The target is the bacterial glycine cleavage system H protein, a small lipoyl carrier. The site is a patch of strands and loops, with one helix contributing, that mixes acidic, basic and hydrophobic side chains.

Target sequence: MEYEGYVFPDDLKYEKNHFWAKMEGDLVVTGATEFISKQAGEITFVDLPEEGDDASQGKPYGSIESGKWVGRIYAVVSGEIVEVNSLLEDEPEKMNESPYGEAWICKIRPSNLEEEMKALMDPNDAFKDFIKEEIRKIEEQKK

The starting binder is a nanobody (VHH): QVQLVESGGGLVQPGRSLRLSCAASGYPGTPPRMAWYRQAPGKQRELVASIRRSGRTRYADSVKGRFTISRDNGKNTVYLQMNSLKPEDTAVYYCNVGFGLYWGQGTQVTVSS

Predicted structure:
């Protein structure tokens, strides 16, 4: 899907803080959407979640930094973090270049998969309305 | 309620040392990350150092080799050992947990002749 100049792949699910989720076997893979990276500008540092820690859906467990912007990384589902993408420690700009590919953030073994996946958004017309409102909020903040 | 209490700031001469501490009371369990930020007059707040529950650390380039962050998970307390202090280290130092959610009131560090 493409909407207002942003790409949102059709095979992903999304949450309100602009992180995506994808099933990979019994694990959930997650990363930031290009809505995040276009707001941040050039990303210079990622404070990744840690393997072995617990994630809780909707709670922060990392951060993303650029020269002008600091944001939090929010968990798309609850569970155990089993793998992190250490590429982002050395090459944080991959989040700008390949947000849906090379710049995945971590993989989670979910603890409440069925319920929490229902809470995520599909890239449909309701999701377009959500993105439109998010854009409106950003434009108002610039005034 | 999460409360962060910093201590250890002060006025010191260049080349001296200070040790900051910050206790995080009311945080449920062990904070996954504890950090020190600083803000000099007229500048934006910047990360100085962070430490994960595992002990993994990160430092701003300007303090590498001079500052050491550590933590006591049993007390939910984070420390910053600041050696070889320079005038450019003068700032208010803030304790942070929760990836920006909880901040202390700050402690002043002044490095001056």

Residues are numbered sequentially along each chain, without an antibody scheme. All structures and outcomes here come from computation, not experiment.

In the starting model, binder R33 and R52 form salt bridges with target D47, while binder R53 and R56 pair with target D53 and E89, respectively. In CDR3, F99 lies against target P60, Y61 and G62. Each trial modifies the working design, meaning the best so far, and is compared with it.

## Trial 1: R33→P and R52→K

The calculation favors R33→P in CDR1 with R52→K in CDR2, and both are kept. Proline gives up the salt bridge to target D47. Lysine does what arginine did at 52, pairing with target D47, hydrogen bonding to the L48 backbone and resting against E50. Binder R53 and S54 gain contacts along target E50 to G52, while CDR3 loses some. CDR2 may be seated better, but neither change can be credited alone.

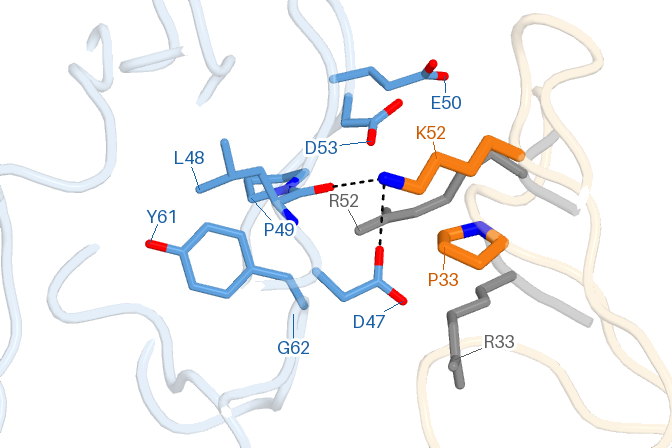
Binder R52→K and R33→P near target D47, L48 and E50, with old side chains gray, new ones orange and target residues blue. Here and below, any dashes link polar atoms that lie close in one sampled model; only those that persist from model to model count as bonds in the text.

## Trial 2: P31→A and K52→R

P31→A with K52→R is strongly disfavored. Binder P31, in CDR1, has no persistent target contact, whereas K52 holds target D47. The variant cannot be placed reliably, so there are no new contacts to interpret. Since arginine reaches D47 in the starting design, lost proline rigidity is a possible cause.

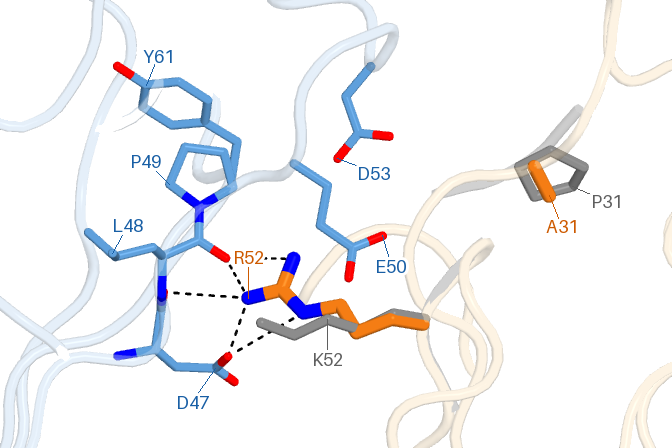
Binder K52→R and P31→A, with target D47 through E50, D53 and Y61.

## Trial 3: K52→R and S54→R

Combining K52→R with S54→R makes little difference, and the working design stays. Binder R52 keeps the D47 salt bridge and hydrogen bonds to the target backbone at D47, L48 and Y61. Binder R54 trades serine's side-chain bond to target E50 for packing there and a bond to the E51 backbone. Both arginines fit, without a net predicted gain.

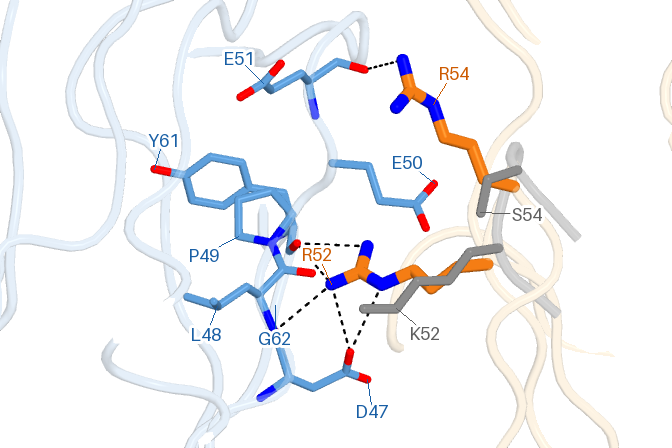
Binder K52→R and S54→R beside target D47 through E51 and Y61.

## Trial 4: S54→H and R58→Y

The calculation heavily disfavors the CDR2 changes S54→H and R58→Y. In the working design, S54 hydrogen bonds to target E50, and R58 lies against target F45 while pairing with E65. No trustworthy pose emerges for the variant. Tyrosine cannot keep that salt bridge, and histidine may not reproduce serine's geometry, so either could be responsible.

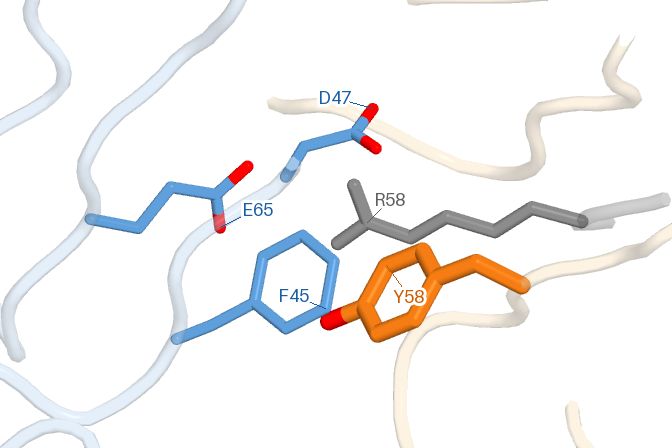
Binder R58→Y with target F45, D47 and E65.

## Trial 5: R53→F and G98→L

R53→F in CDR2 plus G98→L in CDR3 is disfavored by a wide margin. Binder R53 bonds to the target E51 backbone and pairs with D53, while binder G98 just grazes target P60. The new placement is uncertain. Plausibly, phenylalanine suits that acidic stretch poorly, or leucine crowds CDR3.

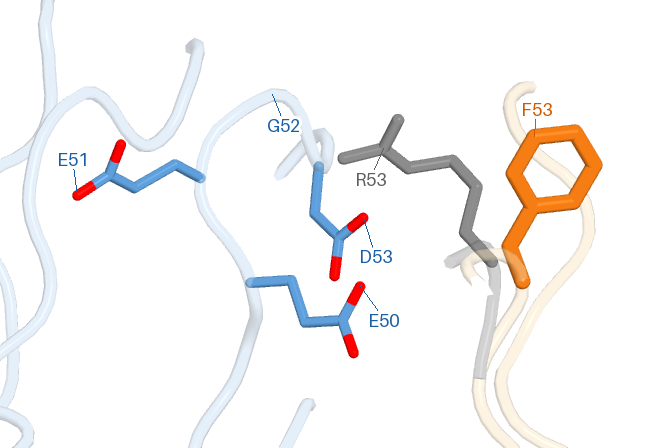
Binder R53→F beside target E50 through D53.

## Trial 6: G100→R and L101→E

In CDR3, G100→R with L101→E is disfavored. Where glycine only brushes target R72, arginine reaches target E65 for a salt bridge and leans on V70. However, glutamate loses leucine's packing against target K59, and binder F99 loses its backbone hydrogen bond to target R72. The new ion pair apparently does not repay those losses.

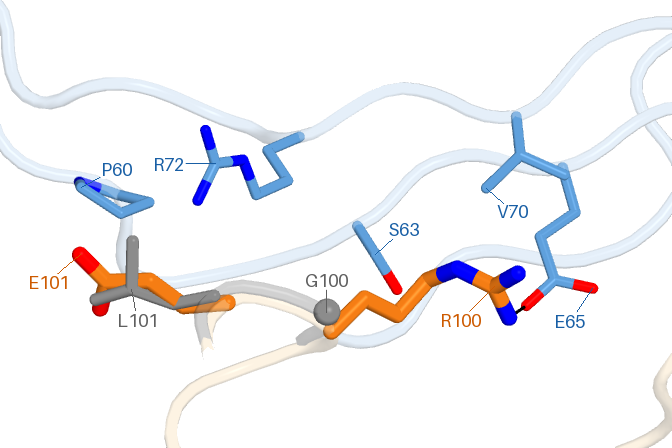
Binder G100→R and L101→E near target E65, V70 and R72, with the old binder overlaid on the new pose.

## Trial 7: F99→W and G100→D

F99→W with G100→D is favored, and both join the working design. Tryptophan covers much the same target surface as phenylalanine, giving up S63 but adding packing against P60 and R72 and a hydrogen bond to the Y61 backbone. Aspartate turns a glancing contact with target R72 into a salt bridge. The broader ring and the complementary charge could both contribute.

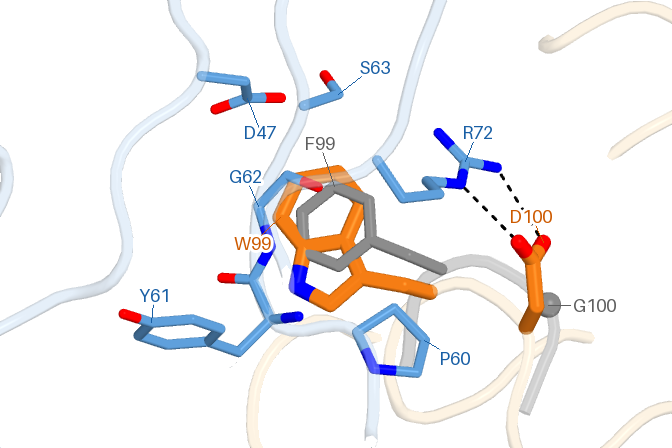
Binder F99→W and G100→D with target D47, P60 through S63 and R72.

## Trial 8: P32→L and G98→D

The calculation favors P32→L with G98→D, so both carry forward. Binder D98 forms a salt bridge with target K59, where glycine offered only a light touch on P60. In CDR1, proline's faint contact with target D53 goes, and leucine makes no lasting replacement.

The pose also shifts. Framework Q44 now meets target K68, and framework L47 lies against target F45 and uses its backbone to bond to E65. Binder R53 loses its hold on target E51 and G52, and binder R58 loses its salt bridge to target E65. The gain may reflect the new seating as well as the charge pair.

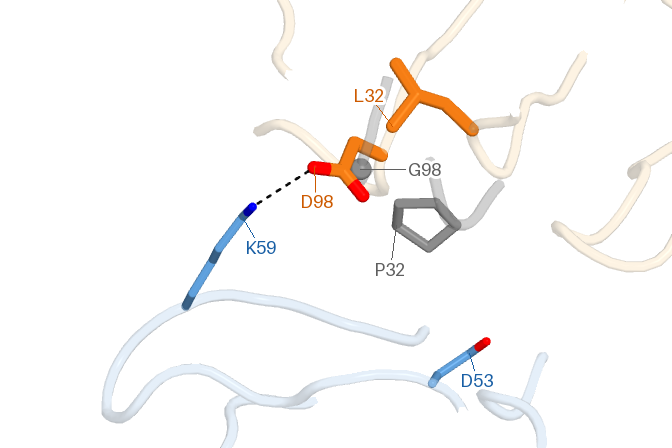
Binder G98→D and P32→L with target D53 and K59.

## Trial 9: K52→R and D100→G

Together, K52→R and D100→G are strongly disfavored. Beforehand, binder K52 pairs with target D47, and binder D100, in the shifted pose, bonds to target R72 through its backbone. The variant has no dependable pose. Glycine could make that backbone bond too, so any harm from it may involve flexibility or lost charge.

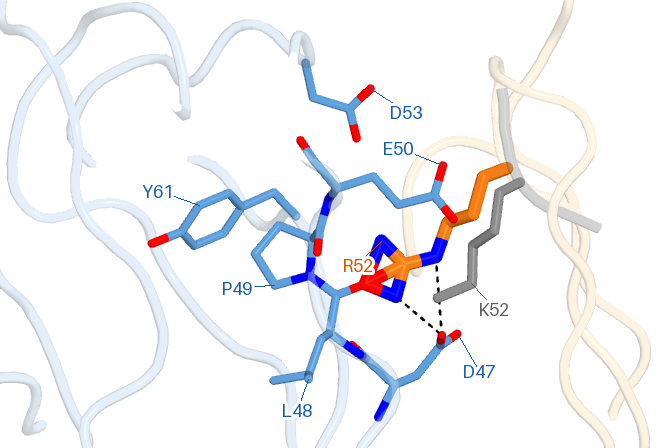
Binder K52→R near target D47 through E50, D53 and Y61.

## Trial 10: K52→R and L101→E

The calculation sharply disfavors K52→R with L101→E. Arginine retains the links to target D47, L48 and E50, and glutamate hydrogen bonds to target Y74, which leucine only skims. These contacts do not explain the drop.

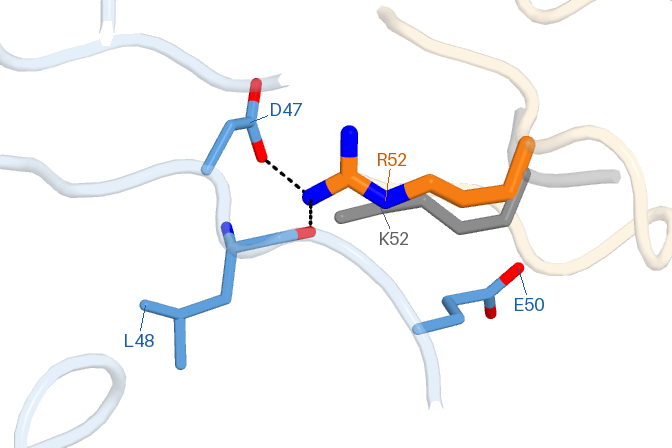
Binder K52→R with target D47, L48 and E50.

## Trial 11: D100→G and L101→E

D100→G paired with L101→E is disfavored. Binder position 100 loses its backbone bond to target R72, and E101, like the leucine, makes only marginal contacts. Binder Y37 and N96 also lose hydrogen bonds to R72, suggesting a loosened network around it. Each change fares worse when paired with K52→R instead, hinting that this pose prefers lysine at 52.

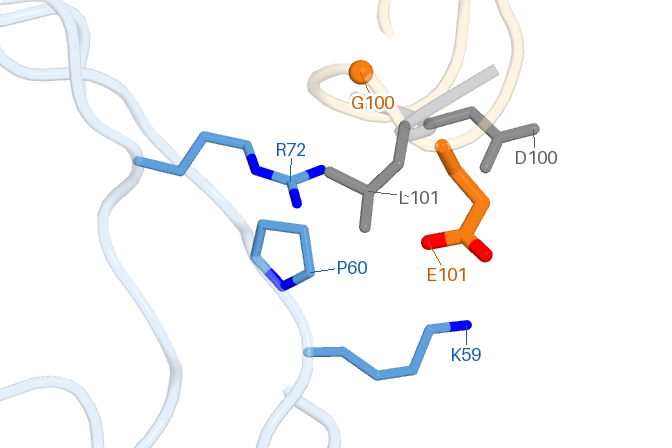
Binder L101→E and D100→G near target K59, P60 and R72, with the old binder overlaid on the new pose.

## Trial 12: S54→A and N96→G

S54→A with the CDR3 change N96→G is heavily disfavored. These remove the side-chain groups that hydrogen bond to target E50 and R72, respectively. Losing polar anchors on both loops is a reasonable explanation, although the modelled complex is too uncertain to confirm it.

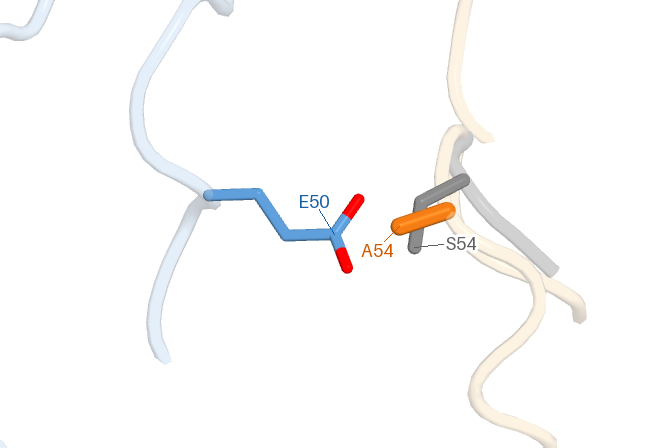
Binder S54→A beside target E50.

## Trial 13: K52→Y and D100→Q

The calculation strongly disfavors K52→Y with D100→Q, and finds no convincing arrangement. Tyrosine cannot replace lysine's salt bridge to target D47, and glutamine removes a negative charge near target R72. Weaker charge complementarity is a likely cause, though the ring's bulk may matter too.

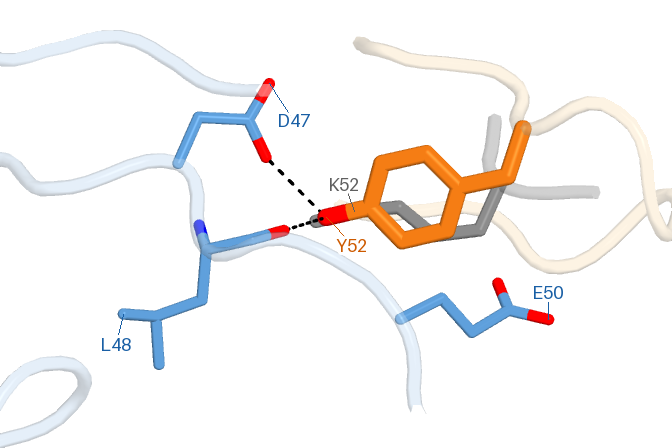
Binder K52→Y with target D47, L48 and E50.

## Trial 14: N96→A and D98→L

N96→A plus D98→L is disfavored by a large margin. Alanine loses the hydrogen bond to target R72, and leucine exchanges the salt bridge with target K59 for a slight touch on D47. Binder Y37, Q44 and W99 also lose contacts with target R72, K68 and P60, respectively. The polar CDR3 pair may therefore help position the wider interface.

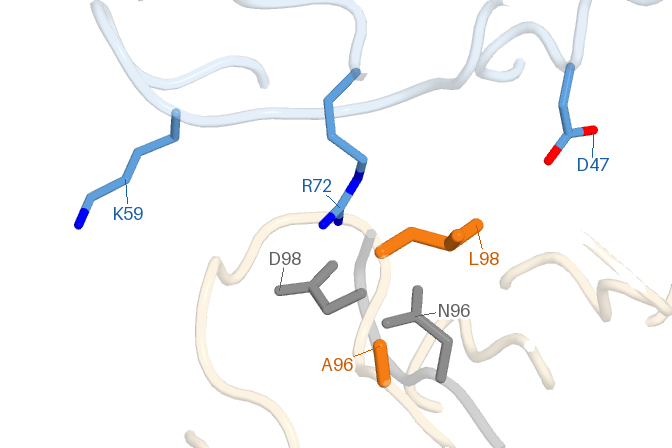
Binder D98→L and N96→A with target D47, K59 and R72.

## Trial 15: S54→T and R56→S

The calculation is essentially indifferent to S54→T with R56→S, and neither is adopted. Threonine keeps serine's hydrogen bonds to target E50 and adds packing. Serine at 56 gives up the salt bridge to target E89, while binder R53 gains bonds to target E50 and E51. Either that bridge matters little or the gains offset it.

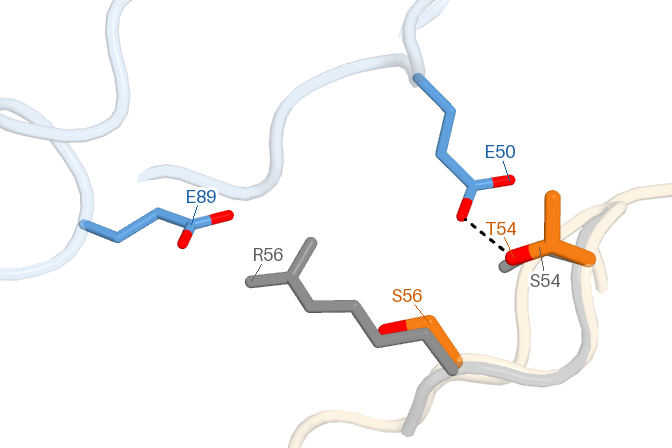
Binder S54→T and R56→S with target E50 and E89.

## Trial 16: R53→N and S54→K

R53→N with S54→K is strongly disfavored. Binder position 53 goes from marginal contacts to none that persist. Lysine at 54 reaches the target E51 backbone but loses serine's hydrogen bonds to E50. That lost grip may be the cost, though the changes are not tested separately.

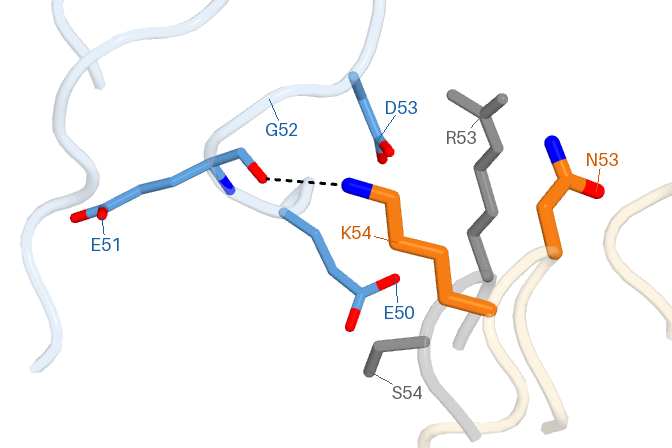
Binder S54→K and R53→N beside target E50 through D53.

## What the predictions favor

The best design overall comes from trial 8 and is strongly favored over the start, with a confidently predicted interface. It carries P32→L, R33→P, R52→K, G98→D, F99→W and G100→D.

Final sequence: QVQLVESGGGLVQPGRSLRLSCAASGYPGTPLPMAWYRQAPGKQRELVASIKRSGRTRYADSVKGRFTISRDNGKNTVYLQMNSLKPEDTAVYYCNVDWDLYWGQGTQVTVSS

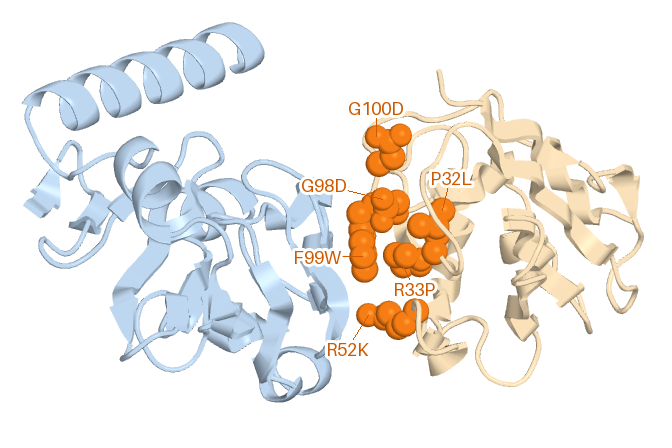
The final complex, with the target pale blue, the binder pale orange and side chains that differ from the start as orange spheres.

In CDR2, the predictions favor a positive side chain at 52 facing target D47, apparently lysine in the final pose, and a small hydroxyl residue at 54, serine or threonine, for target E50. Binder R58 and framework L47 cover target F45, while framework Q44 engages the target from S66 to W69. The salt bridge from binder R56 to target E89 looks negotiable.

In CDR3, they favor a large aromatic, W99, over target P60 to G62, surrounded by polar and acidic residues. Binder D98 pairs with target K59, and binder N96, the D100 backbone and framework Y37 hold target R72.

The changes to avoid are those that strip the bonds to target D47, E50 or R72, along with leucine at binder 98 and glutamate at 101, which appear only in disfavored variants. Because every change is tested with a partner, these single-position preferences remain inferences.